A lone phenylalanine sat on a helix of our target, a universal stress protein from Archaea. Around it lay the site we will be looking at, which also took in a valine-rich strand, a second helix and several loops.

Here is the target sequence: MSKRILVGVDDSEQAAAALSFATDEWPDAELVLLAVVDPAGGGFAARRGVSTGTEERYERERTEAESRLAETADSLEFDGIVETATTVGKPAAGIVEYAGDDGVDHIVVGSHGRRGISRVLLGSVAEAVVRNAPVPVTVVR

And here is the 63-residue minibinder we began with: SKPTLEDAKRILEEKGIEFDVDYEEGLLMAFLDDRLIIIFKVDENGFVNPDRESVLSFKKKPQ

Folding the sequences together gives this model.
Amino acid sequence: MSKRILVGVDDSEQAAAALSFATDEWPDAELVLLAVVDPAGGGFAARRGVSTGTEERYERERTEAESRLAETADSLEFDGIVETATTVGKPAAGIVEYAGDDGVDHIVVGSHGRRGISRVLLGSVAEAVVRNAPVPVTVVR
Amino acid sequence: SKPTLEDAKRILEEKGIEFDVDYEEGLLMAFLDDRLIIIFKVDENGFVNPDRESVLSFKKKPQ
């Protein structure tokens, strides 16, 4: 019986490491590569020019995310099933909600963190995912 | 079936996997190596989700 593994993907080295871990750990799984598009995008939303509104900028960002996921999936050396998905929202909330709605078995995310004496220091996205996830979470640093 | 937290800790000890427990948040954190942390939720009844197989499948990574 195959597992269904959700991998949070962006352009970071930690996200690439998270994906590599998932393919190694669950070679027969169904992988879902998820990108979360944040419509409030911070500094990028400050760009001027011909932007006609939030919806047009959002659709462009979603299309770009879908293209990057497709390239990532196409380049992946993996014998199992690979699916891609995009969703809208804050990164951690988007990951947790998708995991619950889709019924995944495990979440894998990348993060910068340090091991403490009695606790793990995680990045803000990874910490929020860990606190709210309905399933086990692997954090790759 | 779901292992109890104590069962999961025993399994990790037998595999030589370092771990830590955050009792306030209900987390069991297994440190597979310098970069890999697997985090399991501990439910209100003291069981580790989702199941015993999930705990048993992981191995300590060589350095």

Every structure and every effect on binding that I describe was computed, and none was measured. Each mutant was made from the best design up to that point, which I will call the parent.

We start on the binder's third strand, with I38→E. The starting design had no reliable placement on the target, so I cannot say what the isoleucine touched. This mutant came out behind in the prediction. It could not be placed with confidence either, which left no contacts to explain the result, and the parent stayed.

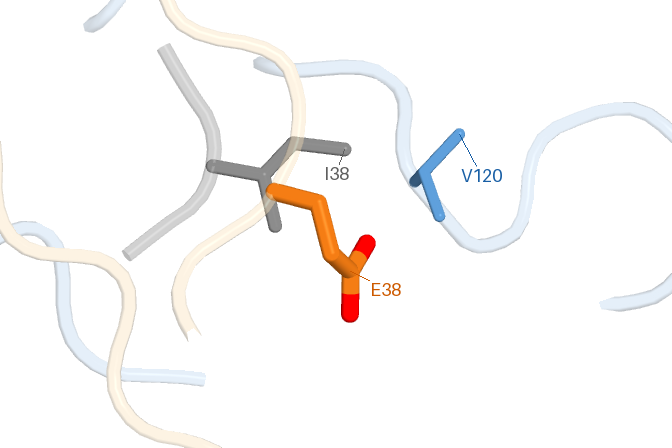
I38→E near target V120, with the old binder laid onto the new pose; in close-ups the old side chain is gray, the new one orange and target residues blue. Dashes in these pictures mark polar contacts in a single prediction; a bond that most other predictions lack is treated as absent in the text.

At the same position, with the isoleucine's partners still unknown, came I38→T. It was predicted to strengthen binding greatly, and it became the parent. The binder now had a defined pose, with T38 hydrogen-bonded to target T138. Threonine keeps the branched shape that suits a strand and adds a hydroxyl, so it probably matched this small polar partner better than isoleucine or a long, charged glutamate could.

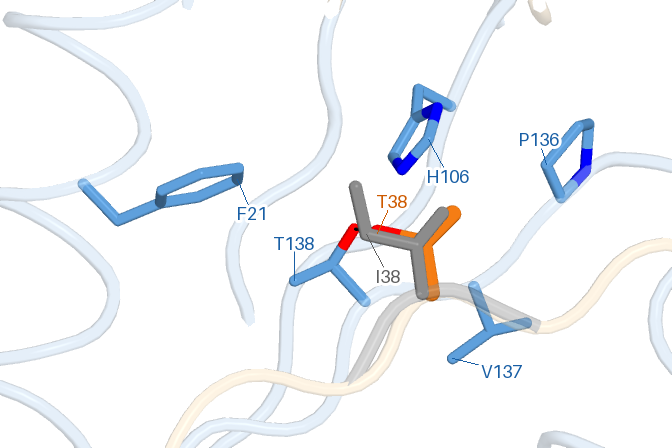
I38→T with target F21, H106, P136, V137 and T138.

Next door was I37→P. The binder's I37 lay against target V120 and R141, and its backbone hydrogen-bonded to that of target V139. The substitution was computed to be highly unfavorable and was dropped. No dependable pose remained. Proline has no amide hydrogen and fits strands poorly, so it likely disrupted the pairing between the two chains.

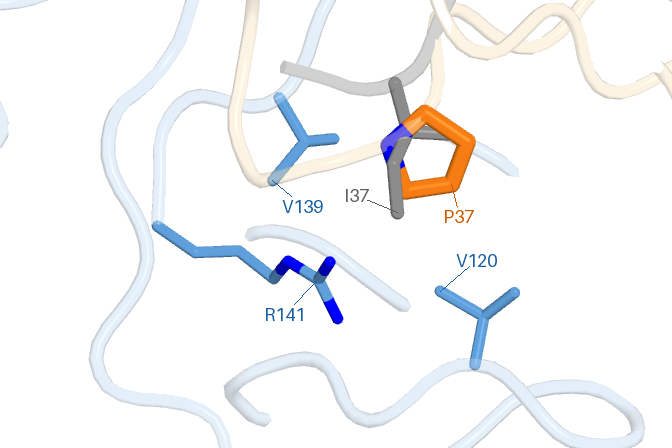
I37→P laid onto the earlier design's pose, with target V120, V139 and R141.

F58→L took us to a loop near the binder's C-terminus, where the phenylalanine rested on target H106. The mutant came out ahead in the prediction and was carried forward. The leucine had no lasting contact with the target, and binder L32 also lost touch with target F21. Those losses do not explain the gain, though perhaps the loop accommodated a smaller side chain more easily.

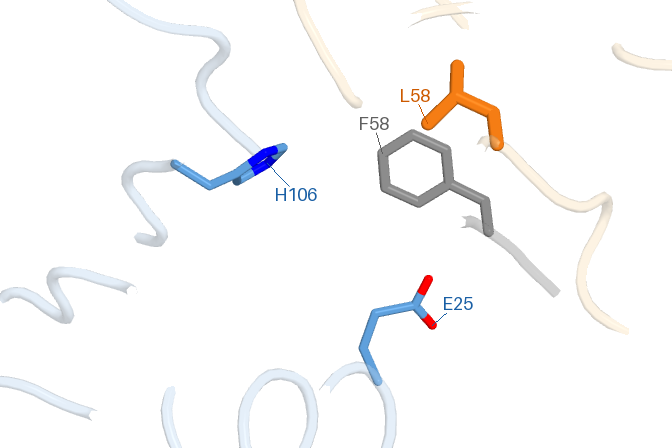
F58→L with target E25 and H106.

On the binder's second strand, L27→Y replaced a leucine that leaned on target V130. This was expected to hurt, and the leucine stayed. Yet the tyrosine reached both I117 and V130 of the target, while binder L32 and K61 gained contact with target F21. A rigid ring with a polar tip may have been an awkward fit for this aliphatic patch, however much it touched.

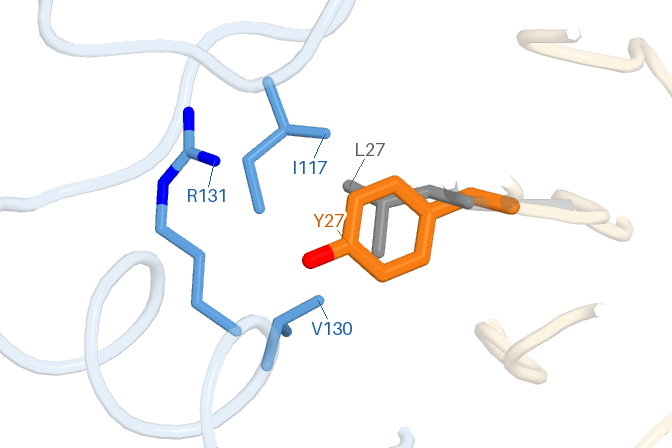
L27→Y with target I117, V130 and R131.

Now consider E25→D, in a binder loop where the glutamate formed a salt bridge with target R131. Binding was predicted to weaken sharply, so the parent was retained. The mutant no longer docked in a trustworthy way. Aspartate carries the same charge on a chain one carbon shorter, which suggests that reach mattered here.

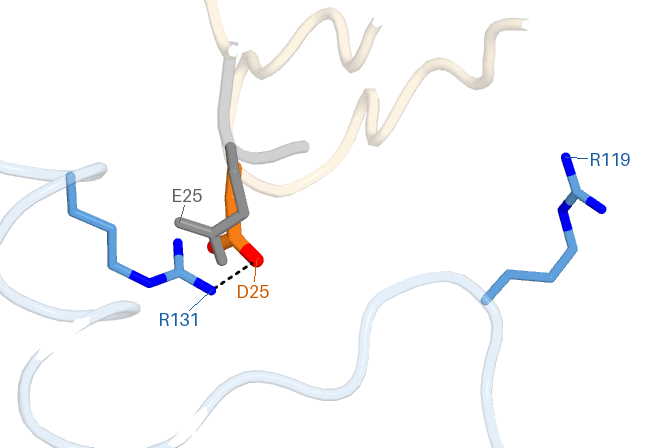
Binder E25→D with target R119 and R131.

S54→K altered a serine in the binder's second helix that had no regular partner on the target. The mutant fell far behind in the prediction and was set aside. The lysine made a salt bridge with target D105 and a hydrogen bond to its backbone, but also approached the positive charge of target K3. That repulsion, or simply the extra bulk, may have outweighed the new bonds.

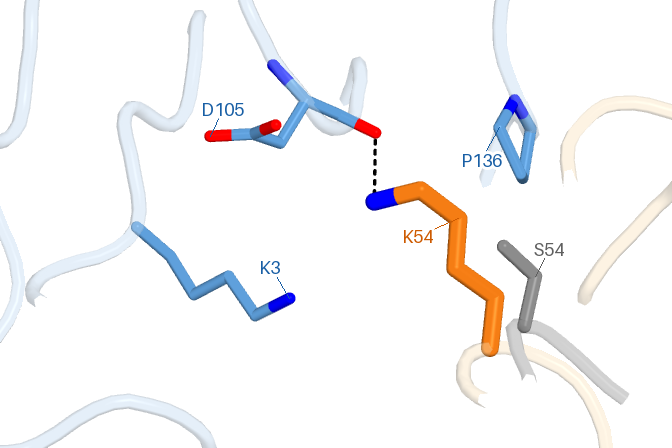
S54→K with target K3, D105 and P136.

In the binder's first strand, D22→E lengthened an aspartate that only grazed target S118. It was computed to be very unfavorable, and D22 remained. The placement of the whole binder became uncertain. So faint an original contact does not account for so large an effect.

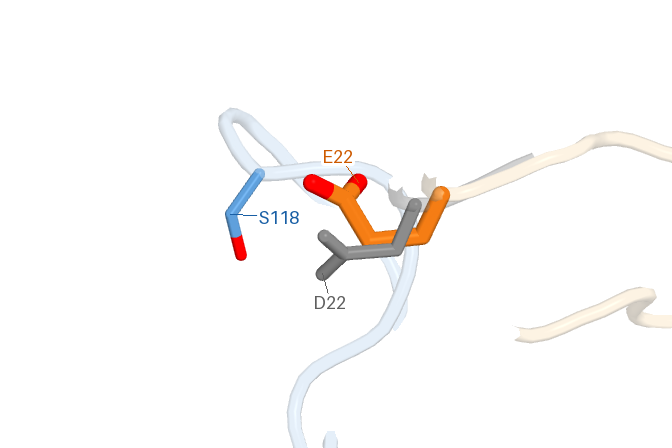
D22→E with target S118.

S54→I returned to the binder's helical serine, which still had no persistent target contact. This substitution was expected to hurt badly and was not kept. It left no credible pose. Since a charged replacement and a hydrophobic one both fared poorly, my inference is that the position needed something small.

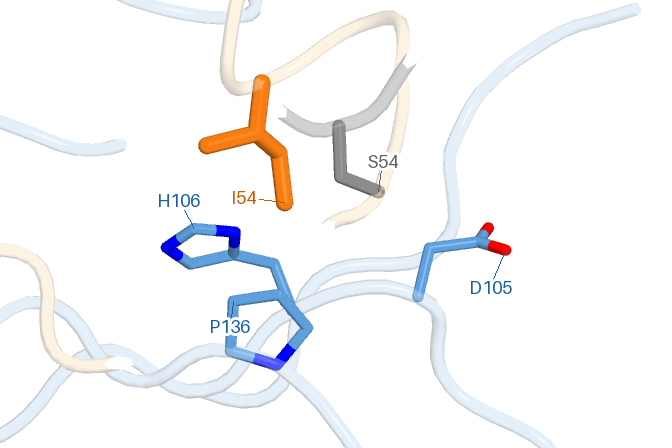
S54→I laid onto the earlier design's pose, with target D105, H106 and P136.

D34→Y lay in the loop leading into the binder's third strand, where the aspartate's backbone hydrogen-bonded to target R141. The prediction put this mutant far behind, leaving the parent in place. Tyrosine kept the same backbone bond, so the contacts offer no explanation. Aspartate often stabilizes tight turns, and it may have done so here.

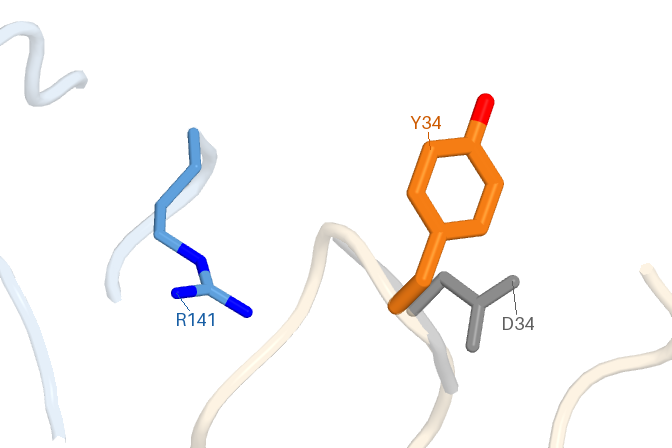
D34→Y with target R141.

Then came L36→I on the binder's third strand, where the leucine nestled against target F21 and V140. It was predicted to strengthen binding, and this mutant became the parent. Isoleucine kept both partners, and binder L32 and K61 now joined it around target F21. Branching closer to the backbone favors a strand, and it may have settled the packing around that aromatic ring.

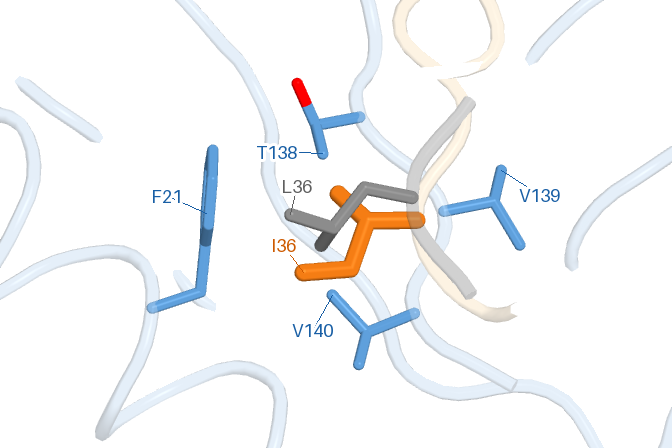
L36→I with target F21, T138, V139 and V140.

In the binder's tail, K61→Y replaced a lysine that lay along target F21 and formed a salt bridge with target E25. Predicted binding was about the same, so the lysine stayed. Tyrosine also met F21 and offered the target's glutamate a hydrogen bond. Apparently either side chain could supply a nonpolar body with a polar tip.

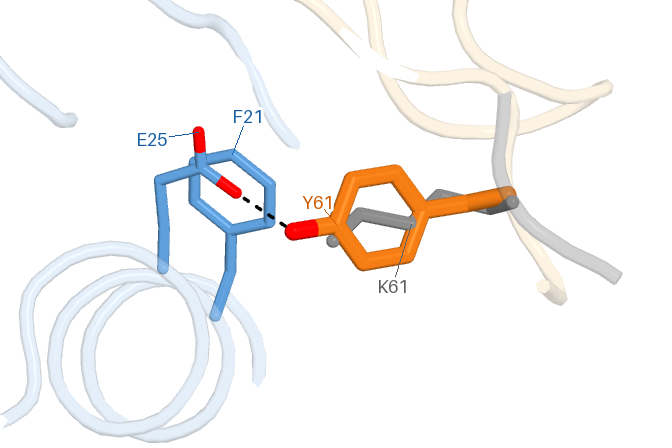
K61→Y with target F21 and E25.

F31→Y added a hydroxyl to a ring on the binder's second strand that sat against target V120. The mutant came out roughly level in the prediction and was not adopted. The ring still touched V120, although binder M29 lost that contact and binder I39 lost target L122. The shared ring probably did the work, with little use for the hydroxyl.

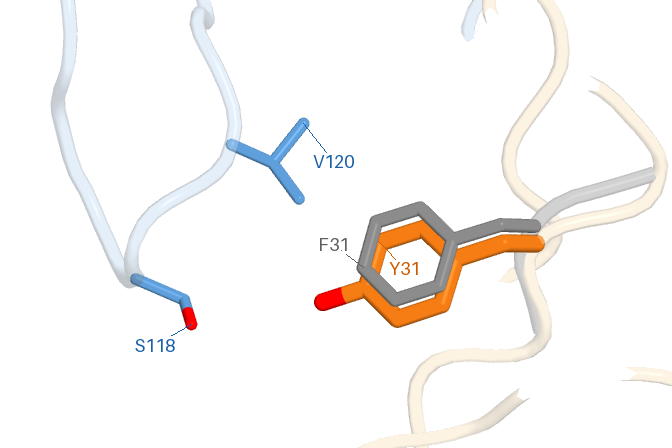
F31→Y with target S118 and V120.

At the end of that binder strand, D33→S changed an aspartate with no consistent target contact. The substitution was computed to be favorable, and it was carried forward. Serine found no steady partner either, so the interface contacts do not tell us why. Removing a charge beside binder D34 might have eased local repulsion.

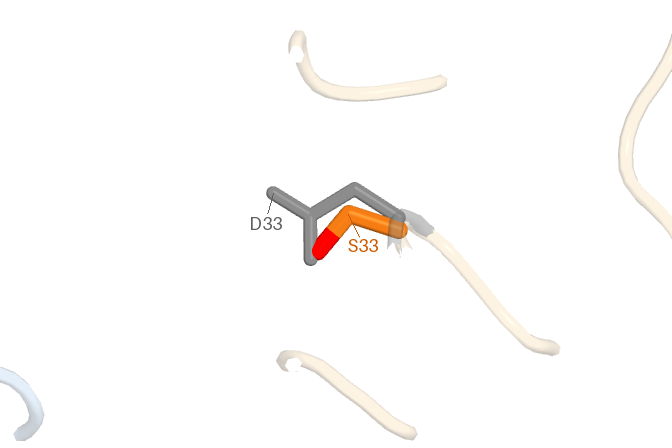
D33→S, with no target residue close enough to be drawn.

I37→V trimmed a residue of the binder's third strand, whose contact in this parent was its backbone hydrogen bond with target V139. It was expected to make little difference, and isoleucine was retained. The bond survived, while binder D22 and L27 picked up target S118 and I117, respectively. Taken together with the proline, this suggests that a strand-friendly backbone counted for more than the extra methyl group.

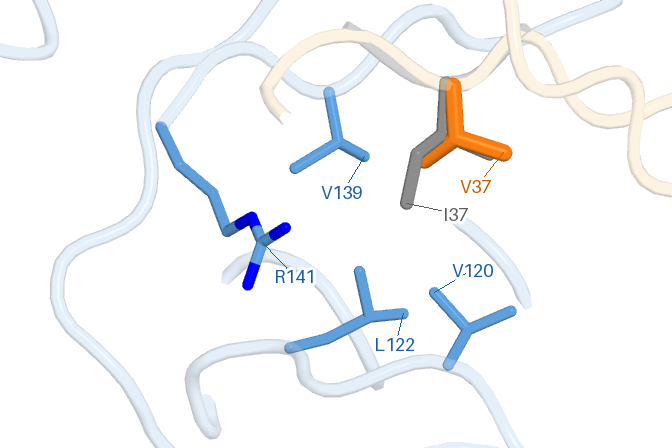
I37→V with target V120, L122, V139 and R141.

K61→Y was then made in the parent carrying S33, where the binder's lysine still touched target F21 and paired with the charge of target E25. The prediction showed essentially no change, and the parent stood. Tyrosine again met F21 and hydrogen-bonded to the glutamate, though binder I36 lost target V140. The two side chains seemed largely interchangeable in this background too.

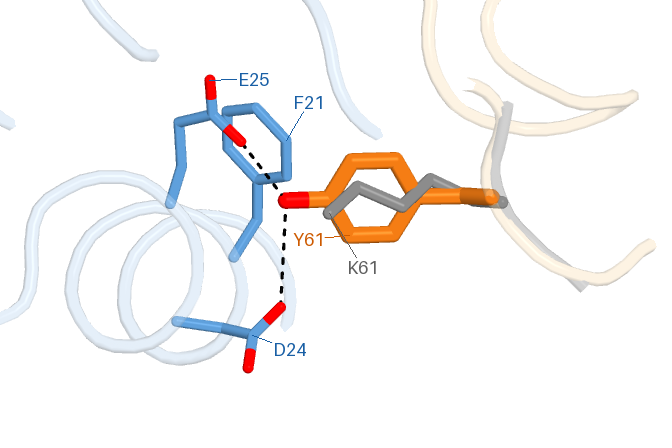
K61→Y with target F21, D24 and E25.

Nearby in the binder's tail, K59→H exchanged a lysine that had no stable hold on the target. This was predicted to weaken binding and was discarded. Histidine had no such hold either. Elsewhere, binder D20 gained a salt bridge with target R119, and binder D22 and L27 met target S118 and I117, respectively. None of that explains the setback.

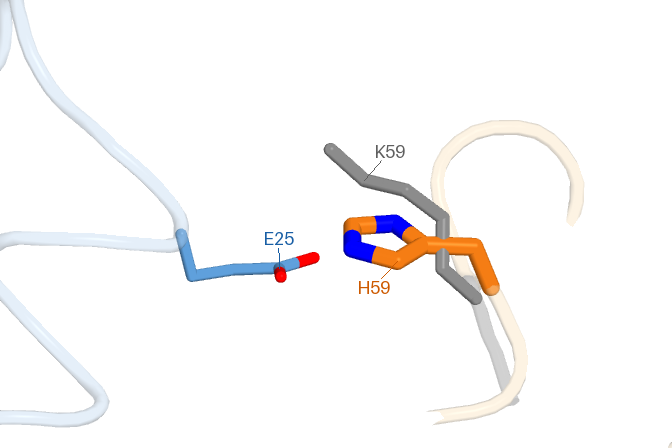
K59→H with target E25.

L27→M revisited the binder's second-strand leucine and its contact with target V130. It was computed to be about neutral, so leucine remained. Methionine touched target V130 and R131, and binder K41 gained a hydrogen bond to the backbone of target V130. A flexible nonpolar chain could presumably stand in for leucine more comfortably than tyrosine had.

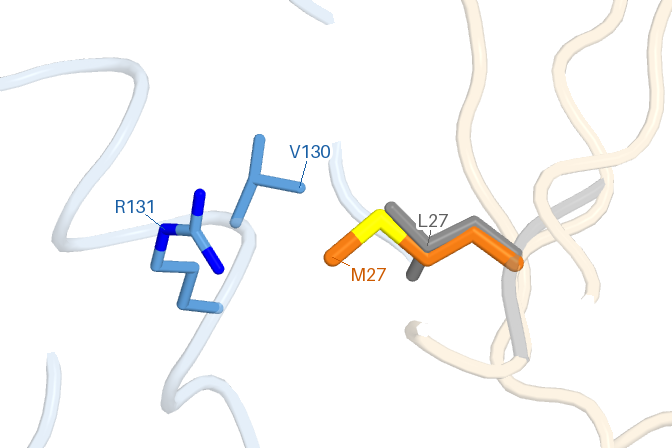
L27→M with target V130 and R131.

With E25→Y, we were back at the binder glutamate that formed a salt bridge with target R131. Mutant and parent came out about even in the prediction, and the parent was kept. Tyrosine lay against the arginine, while target R119 gained a salt bridge from binder D20 and a contact from binder F31. Those interactions may have made up for the lost charge pair. Recalling the aspartate, I would infer that reaching R131 mattered more than being acidic.

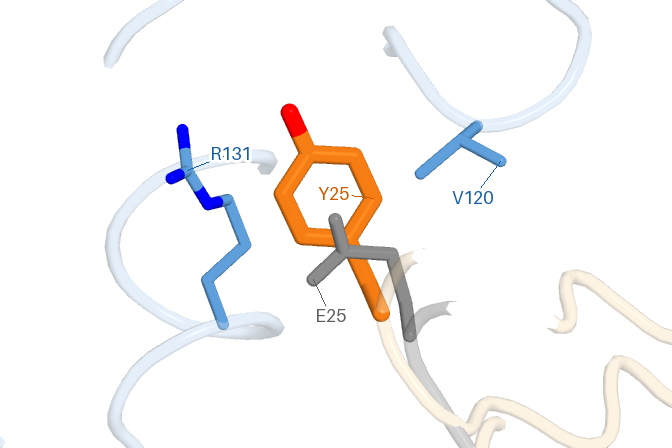
Binder E25→Y with target V120 and R131.

The best design overall therefore carried I38→T, F58→L, L36→I and D33→S. It came out far ahead of the start in the prediction, with a confidently modelled interface.

Its sequence was: SKPTLEDAKRILEEKGIEFDVDYEEGLLMAFLSDRIITIFKVDENGFVNPDRESVLSLKKKPQ

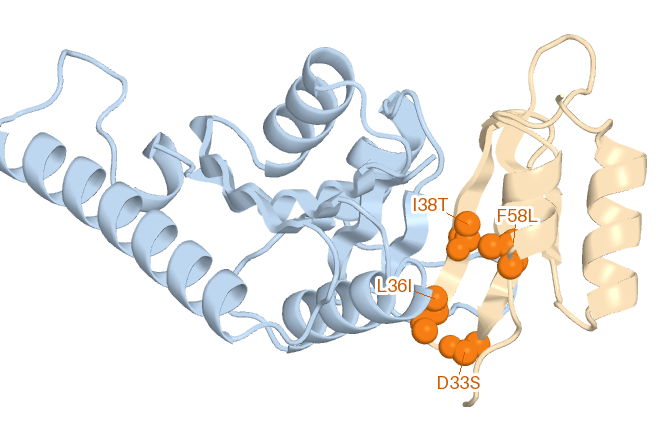
The whole final complex, with the target pale blue, the binder pale orange and the side chains that differ from the start as orange spheres.

So what did this target want from a binder? The predictions favored a strand paired along its own, with binder R35, I37 and I39 making backbone hydrogen bonds to target R141, V139 and V137. Within that strand they favored isoleucine or valine at 37 and, above all, threonine at 38, offering a hydroxyl to target T138. Further along, binder F40 and P50 covered target P136, and binder K41 bonded to the backbone of target R131 and A133, although these positions were never varied.

Around target F21, the phenylalanine we began with, the favored arrangement was binder L32, isoleucine at 36, and lysine or tyrosine at 61, which also reached target E25. Elsewhere on the binder, the predictions accepted either aromatic ring at 31 against target V120, preferred leucine or methionine at 27 against target V130, and favored a side chain at 25 long enough to reach target R131. Away from direct contact, they preferred serine at 33 and leucine at 58.

They argued against proline at binder position 37, glutamate at 38 or 22, aspartate at 25, tyrosine at 27 or 34, histidine at 59, and bulky replacements for serine at 54. Several of those mutants added contacts and still came out behind in the prediction, so touching more of this target was not enough by itself.